Sequence edits in a minibinder against an isochorismatase

The target was an isochorismatase from Pseudomonadota.

Target sequence: MFEIAGASLPVGTPATAALIVIDAQEEYRKGALPLSGLAPALEHMAGLIAHWRAHGGTLIHIAHHGEAGGPMFDPDGPYVSTMPEVAPRGEEPVVVKHVPNAFGGTDLQARLQERGVGQVVLAGFMTHVCVSTTARMANELGYPVTIAEDAVATRDLPCADGDGILPAAELQRAELAMLSDIFARVVATDAIIAAY

Starting binder sequence: MTEVERLEAEARRLYREAGRELKAFLARHPDDPKARQRAISQLWRMAMLFRRVMRTGSPEALEVMKAGYAFTMRLIERYDR

Modelled complex:
Amino acid sequence: MFEIAGASLPVGTPATAALIVIDAQEEYRKGALPLSGLAPALEHMAGLIAHWRAHGGTLIHIAHHGEAGGPMFDPDGPYVSTMPEVAPRGEEPVVVKHVPNAFGGTDLQARLQERGVGQVVLAGFMTHVCVSTTARMANELGYPVTIAEDAVATRDLPCADGDGILPAAELQRAELAMLSDIFARVVATDAIIAAY
Amino acid sequence: MTEVERLEAEARRLYREAGRELKAFLARHPDDPKARQRAISQLWRMAMLFRRVMRTGSPEALEVMKAGYAFTMRLIERYDR
């Protein structure tokens, strides 16, 4: 059962996997944490969402909430809201989290089990934080993980030991490579859509 | 008021103050991407230190958070000059 080779992980489809849309919130556009590669990632996310909706797949939205009145993801402020391009519809669940890992302190696993879902497809923000921690935890919990490589985005980071900057594009490529080693199947949105 | 409630209140105050100062700093330095990205990382670090105080109710966690707050103020001071 746990004989998964990283390169041979199945690609999640609307029939086999929940699409988990991670933290697609205005904090990353209009708030404190703007992402430079946001627009193309949103287009791909919208395409994945449309595909899951069209095929009756399980779609779960994750919303990060910070401290009320705080500097990031303020639940009483304007930037906690989901970006309209990828907003939840009707009865689609929204799972609120307070830590990067979407399973941490939430009912996400219970919702997946309740719906008989055995795999996950991840999209959203940021690649190296909430996407990464959620992918690694999903793998630990035994879910085959697919990451839509062009429906995730991150930001520039300062170098750990200096005053230089690591560009978002380099960090994106490196984090996706690290995740693809043993945690997830990392593929383009087209490949996920073509598989069903 | 319990000791834990007092610790939590102080952590909220420190986090909100650091957040306010870092957001004002970001607005003052739009053309310095190194300073800006460092400040964004510090917002996340302060958020994680705050969550650790709230999760544990620990005086030790609050002392680490106070050290993070002091670092935040020094970061702002250095780059505002």
């Amino acid at each position: 059962m746990f004989e998964i080779a990283g390169a041979s992980l199945p690609v999640g489809t609307p029939a086999t996997a929940a699409l988990i849309v991670i933290d697609a919130q205005e904090e990353y556009r209009k708030g404190a944490l703007p992402l430079s590669g946001l627009a193309p990632a949103l287009e791909h996310m919208a395409g994945l969402i449309a595909h899951w909706r069209a095929h009756g797949g399980t779609l779960i939205h994750i919303a990060h909430h910070g401290e009320a009145g705080g500097p990031m993801f303020d639940p009483d402020g304007p930037y906690v809201s989901t970006m309209p391009e990828v907003a939840p519809r009707g009865e689609e669940p929204v799972v609120v989290k307070h830590v990067p890992n979407a399973f941490g302190g939430t009912d996400l696993q219970a919702r997946l089990q309740e719906r008989g879902v055995g795999q996950v497809v991840l999209a959203g923000f940021m690649t190296h934080v909430c996407v990464s921690t959620t992918a690694r935890m999903a793998n630990e919990l035994g879910y085959p993980v697919t990451i839509a490589e062009d429906a995730v985005a991150t930001r520039d980071l300062p170098c750990a030991d200096g005053d230089g900057i690591l560009p978002a594009a380099e960090l994106q490529r490196a984090e996706l490579a690290m995740l693809s080693d043993i945690f997830a199947r990392v593929v383009a949105t087209d490949a996920i859509i073509a598989a069903y | 008021m319990t000791e834990v409630e007092r610790l939590e209140a102080e952590a909220r105050r420190l986090y909100r103050e650091a957040g306010r100062e870092l957001k004002a700093f970001l607005a003052r330095h739009p053309d310095d991407p190194k300073a800006r990205q460092r400040a964004i990382s510090q917002l996340w670090r302060m958020a994680m230190l705050f969550r650790r105080v709230m999760r544990t109710g620990s005086p030790e966690a609050l002392e680490v958070m106070k050290a993070g707050y002091a670092f935040t103020m020094r970061l702002i001071e250095r780059y505002d000059r």

All structures and binding outcomes described here came from computation, and none was measured.

The R51W mutant, edited in helix 2 of the binder, was predicted to bind far better than the starting design. The starting design could not be placed reliably on the target, so R51 had no contacts to compare. W51 lay against target H98, in a loop. The broad indole ring may have provided an anchor that the flexible, charged arginine could not. This mutant became the reference, the best design so far, on which further edits were made.

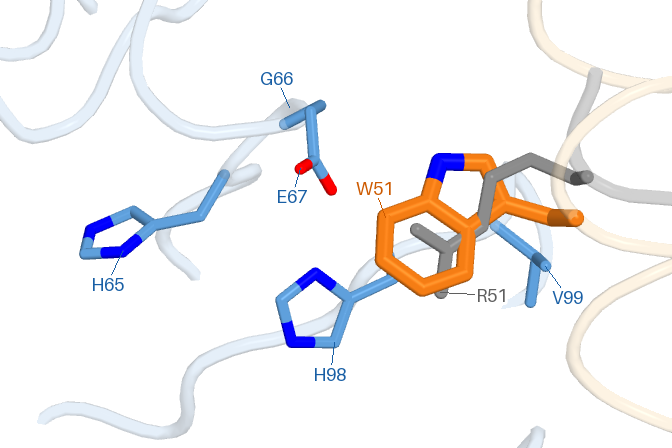
Binder edit R51W near target E67, H98 and V99, with the old side chain in gray, the new one in orange and target residues in blue. Each close-up shows one of several predicted models, with close polar atoms joined by dashes; the discussion ignores those that don't recur across predictions.

R12Y, in helix 1, gave a large predicted loss. Binder R12 had rested against target E67 and formed a salt bridge with it, whereas the tyrosine mutant had no dependable pose. Tyrosine cannot supply a positive charge, and its rigid ring may also have fitted poorly. The reference kept R12.

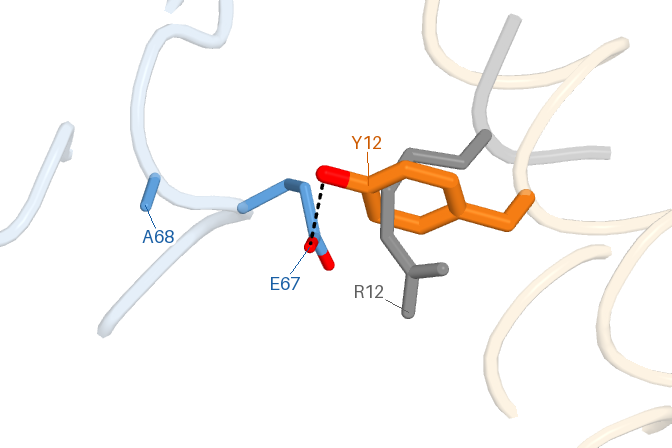
Binder edit R12Y with target E67 and A68.

L43M, in helix 2, was predicted to strengthen binding. Both leucine and methionine packed against target loop residues P71 and M72, and the mutant lost a hydrogen bond from binder K23 to the P71 backbone. The contacts alone did not explain the gain, although unbranched methionine may have adapted more closely to this nonpolar patch. The reference now carried R51W+L43M.

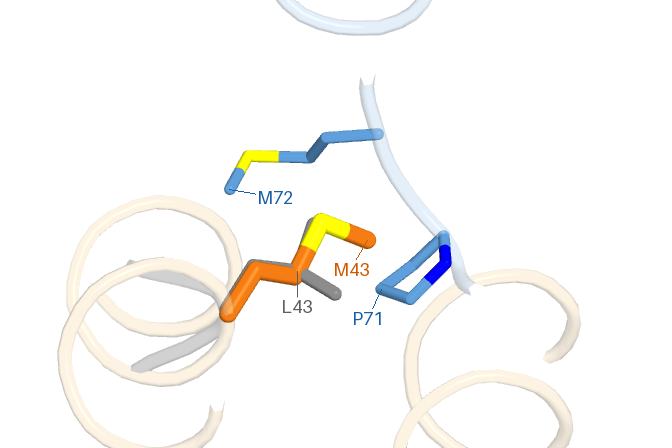
Binder edit L43M with target P71 and M72.

With S41T, in helix 2, predicted binding was essentially unchanged. Threonine retained a hydroxyl group and, like serine, hydrogen-bonded to target R155. Elsewhere, binder K34 gained packing against target D163 and a hydrogen bond to its backbone, without evident benefit. The edit was not kept.

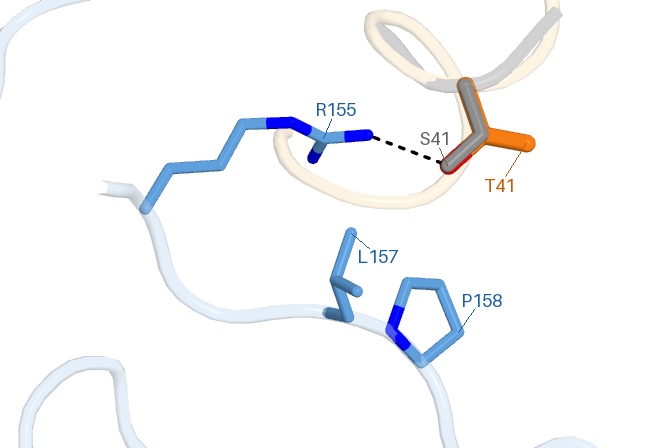
Binder edit S41T with target R155, L157 and P158.

The K34L mutant, also edited in helix 2, came out ahead in the prediction. Binder K34 had leaned on target I165, and leucine reached both I165 and P158. These loop residues have nonpolar side chains, which probably suited a branched hydrocarbon better than a chain ending in a charge. The reference became R51W+L43M+K34L.

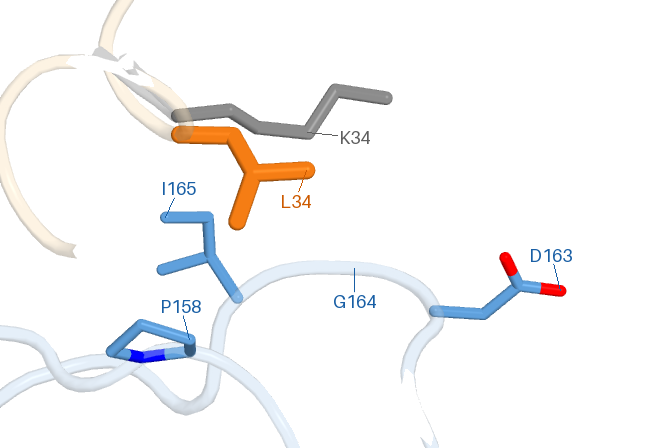
Binder edit K34L with target P158, D163, G164 and I165.

S41T, tested again on the new reference, came out level in the prediction. The hydrogen bond to target R155 persisted, and this time binder W51 picked up a contact with target V99. The extra methyl group thus seemed tolerated but unhelpful in both backgrounds, and S41 was retained.

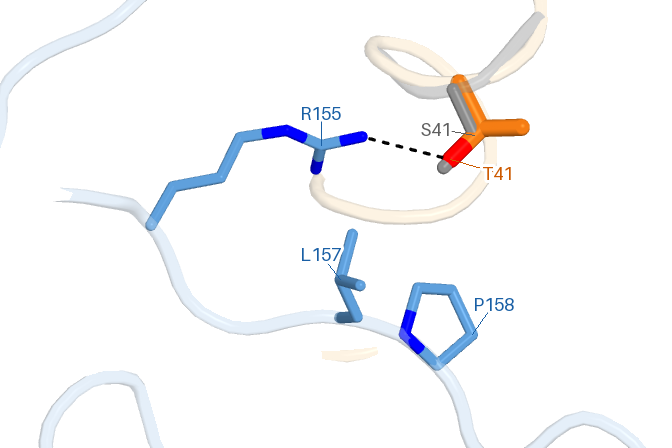
Binder edit S41T, in the K34L background, with target R155, L157 and P158.

R12N, in helix 1, was predicted to diminish binding. The short, neutral asparagine made no lasting contact with the target, so the salt bridge from position 12 to target E67 disappeared. Binder R16 lost its own salt bridge to E67 as well. Together with R12Y, this suggested that position 12 needed a long, positively charged side chain. The edit was discarded.

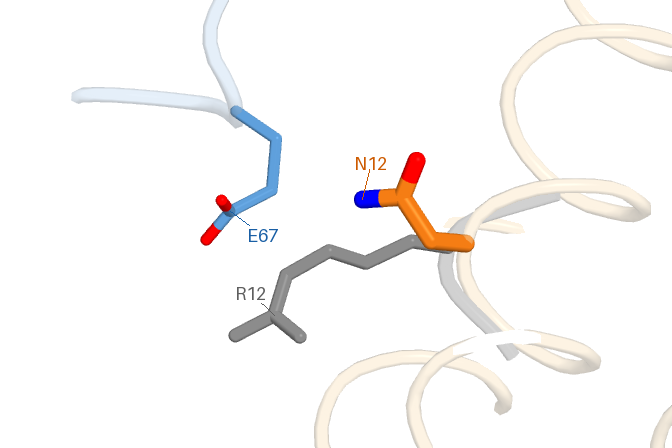
Binder edit R12N with target E67.

A9R, in helix 1, made no appreciable difference to predicted binding. Neither alanine nor arginine engaged the target steadily, so the added charge apparently found no partner there. The reference was unchanged.

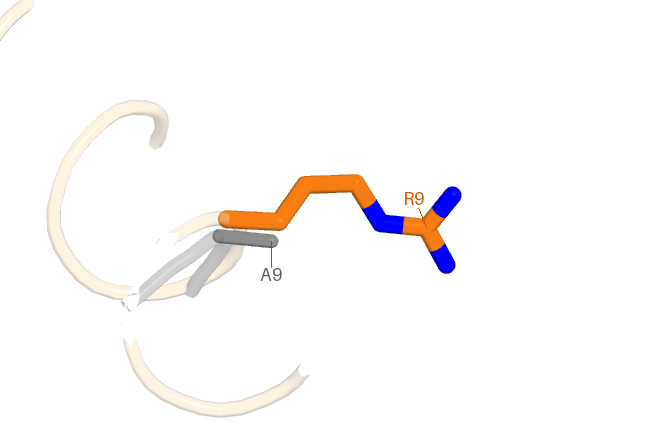
Binder edit A9R, with no target residue close enough to be drawn.

The P59A mutant, edited in helix 3, was predicted to bind about as well as the reference. Position 59 lay away from the target with either residue. Replacing proline frees the backbone, but any such effect did not appear to reach the interface. The edit was not adopted.

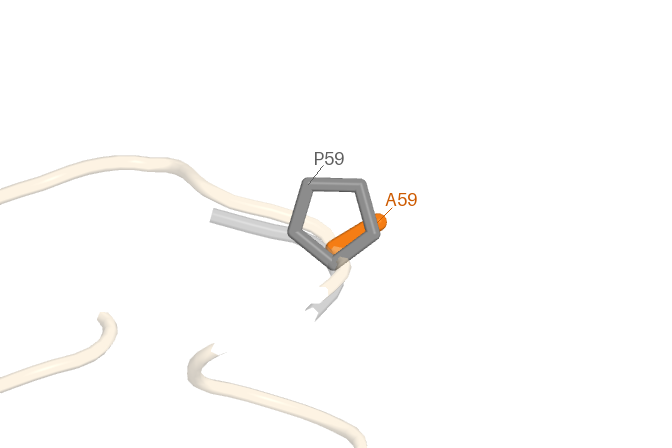
Binder edit P59A, with no target residue near enough to appear.

G19F, in helix 1, was predicted to weaken binding. Binder G19 had only grazed target P71, whereas phenylalanine pressed against both G70 and P71. At the same time, binder K23 lost its packing on P71. The bulky ring may have crowded a place where glycine let the helix sit close to the target loop. The reference kept G19.

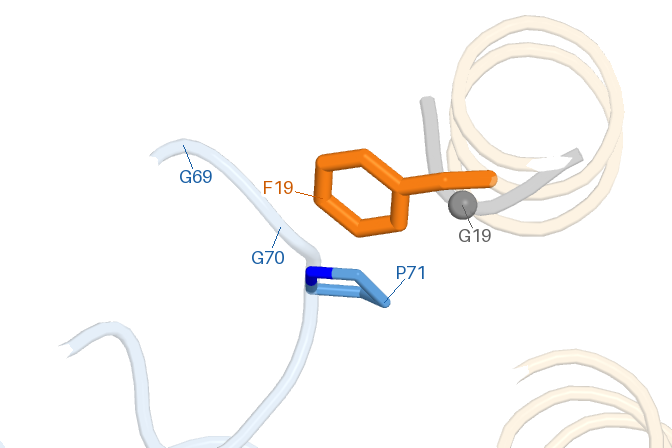
Binder edit G19F with target G69, G70 and P71.

For K23V, in helix 1, the prediction showed neither a clear gain nor a clear loss. Valine rested on target P71 as lysine had, suggesting that this contact relied on the hydrocarbon part of the side chain and had little need of the charge. K23 stayed in the reference.

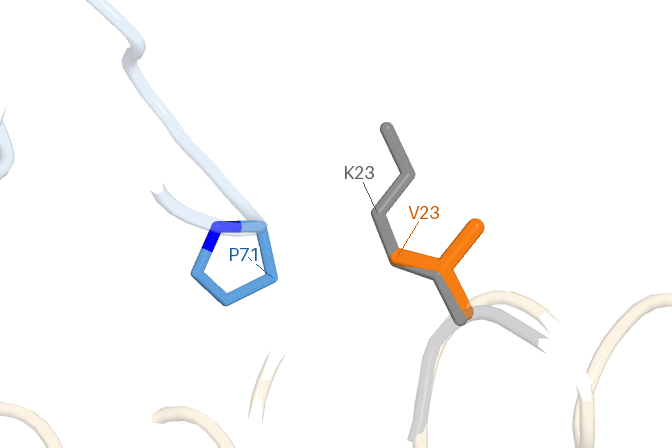
Binder edit K23V with target P71.

R52N, in helix 2, left predicted binding about where it was. Although next in sequence to binder W51, position 52 made no stable contact with the target as either arginine or asparagine, which probably explained why its charge was dispensable. The edit was not carried forward.

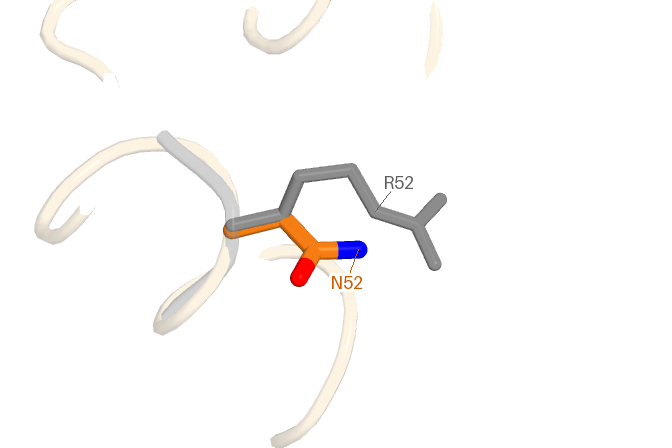
Binder edit R52N, with no target residue within drawing range.

The Y15K mutant, edited in helix 1, came out far behind in the prediction. Binder Y15 had packed against both target E67 and P71. Lysine formed a salt bridge with E67 but gave up that packing. Binder R12 also lost its salt bridge to E67, and binder R16 its hydrogen bond to the target A68 backbone, while W51 gained a contact with target V99. The aromatic ring probably seated helix 1 against this loop, and lysine may have competed with R12 for the same carboxylate. Y15 was retained.

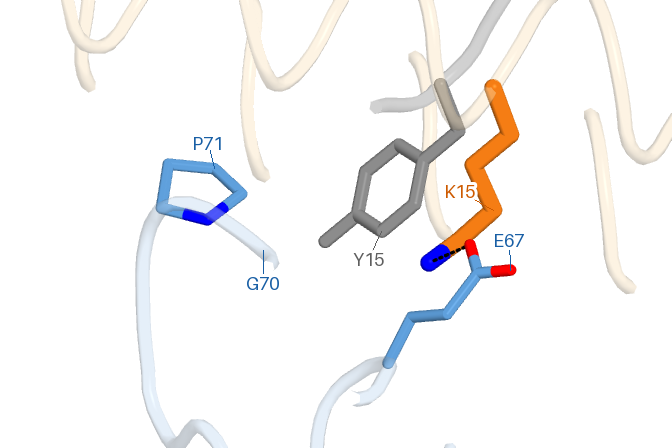
Binder edit Y15K with target E67, G70 and P71.

S41E, in helix 2, produced a predicted loss. The hydrogen bond from binder S41 to target R155 was replaced by only marginal contact with R155 and P158, and no salt bridge formed despite the opposite charges. Since serine and threonine had performed alike, the site appeared to favor a short hydroxyl side chain, with glutamate perhaps too long to pair with R155. The edit was dropped.

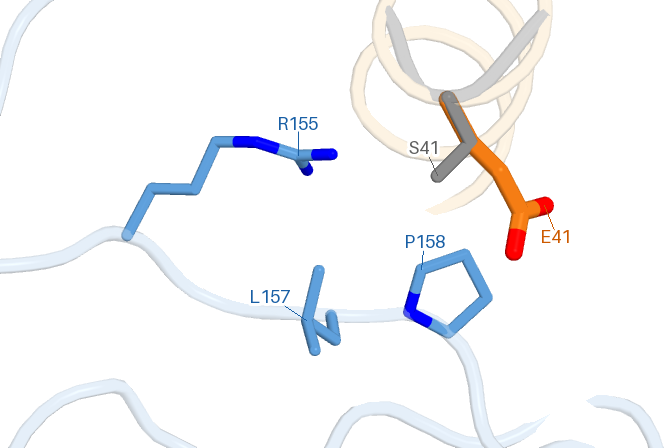
Binder edit S41E with target R155, L157 and P158.

The Q37D mutant, also edited in helix 2, was predicted to bind worse. Binder Q37 had made backbone and side-chain hydrogen bonds with target R155 and packed against D156, P158 and I165. Aspartate kept the backbone bond and the packing on D156 and P158, and it formed a salt bridge with R155. However, it placed a negative charge near D156 and no longer reached I165, which binder P33 now touched. Repulsion and shorter reach probably outweighed the new ion pair. The reference kept Q37.

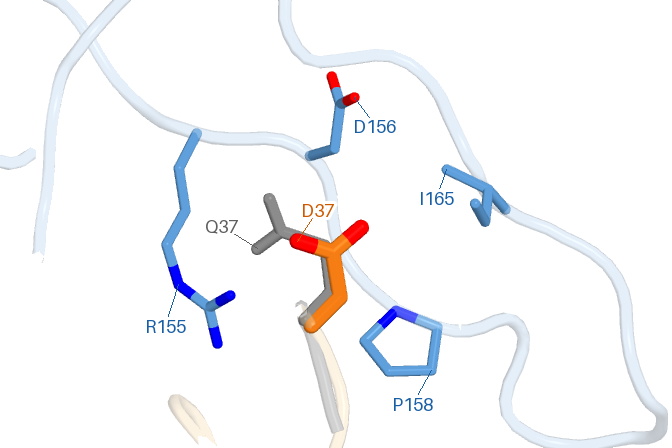
Binder edit Q37D with target R155, D156, P158 and I165.

I40Q, in helix 2, came out behind in the prediction. Binder I40 had packed against target L33 and R155. Glutamine stayed on L33 and hydrogen-bonded to the target A32 backbone, but it lost R155, and binder M43 lost its contact with target M72. The new hydrogen bond apparently did not make up for the reduced nonpolar packing. The edit was not kept.

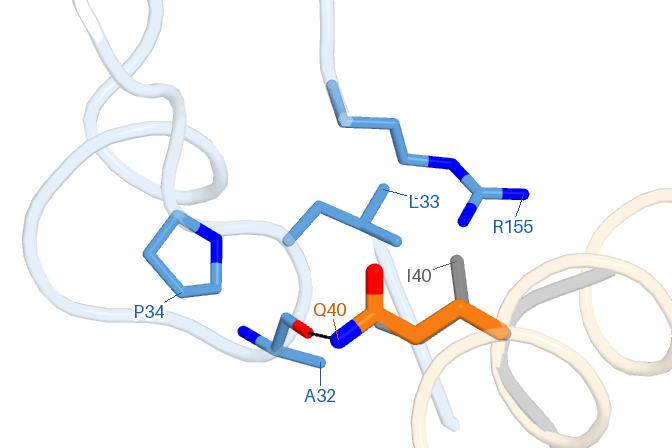
Binder edit I40Q with target A32, L33, P34 and R155.

The best design overall was R51W+L43M+K34L. It was predicted to bind far better than the starting design, and its interface was modelled with confidence.

Final binder sequence: MTEVERLEAEARRLYREAGRELKAFLARHPDDPLARQRAISQMWRMAMLFWRVMRTGSPEALEVMKAGYAFTMRLIERYDR

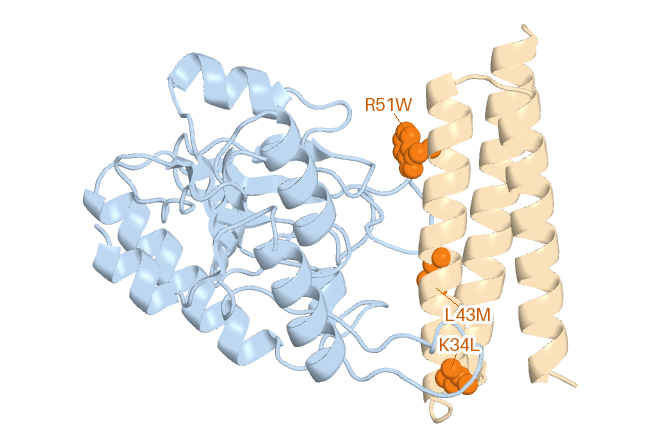
The final complex, with the target in pale blue, the binder in pale orange and the side chains that differ from the start as orange spheres.

Overall, the predictions favored a binder that met the target's loops with nonpolar and aromatic side chains, supported by well-placed polar ones. On binder helix 2, they favored tryptophan at 51 against target H98, methionine at 43 against P71 and M72, leucine at 34 against P158 and I165, and isoleucine at 40 against L33 and R155. Target R155 was best served by neutral hydrogen-bonding partners, namely glutamine at 37 and serine or threonine at 41. On helix 1, the predictions favored arginine at 12 for target E67, tyrosine at 15 across E67 and P71, and glycine at 19, while 23 accepted lysine or valine.

Several unedited binder residues also carried the modelled interface, so their preferences remained untested. W44 packed against target L33, H64, M72, F73 and M126, M48 against P100, and F50 against E67. R16 engaged E67 and the A68 backbone, and R38 met P158 and the G162 backbone.

The predictions disfavored removing the charge at binder position 12, trading the ring at 15 for lysine, adding a bulky ring at 19, making 40 polar, and placing acidic residues at 37 or 41. A new salt bridge or hydrogen bond brought no predicted gain when it displaced existing packing, and edits away from the interface, at 9, 52 and 59, made little difference.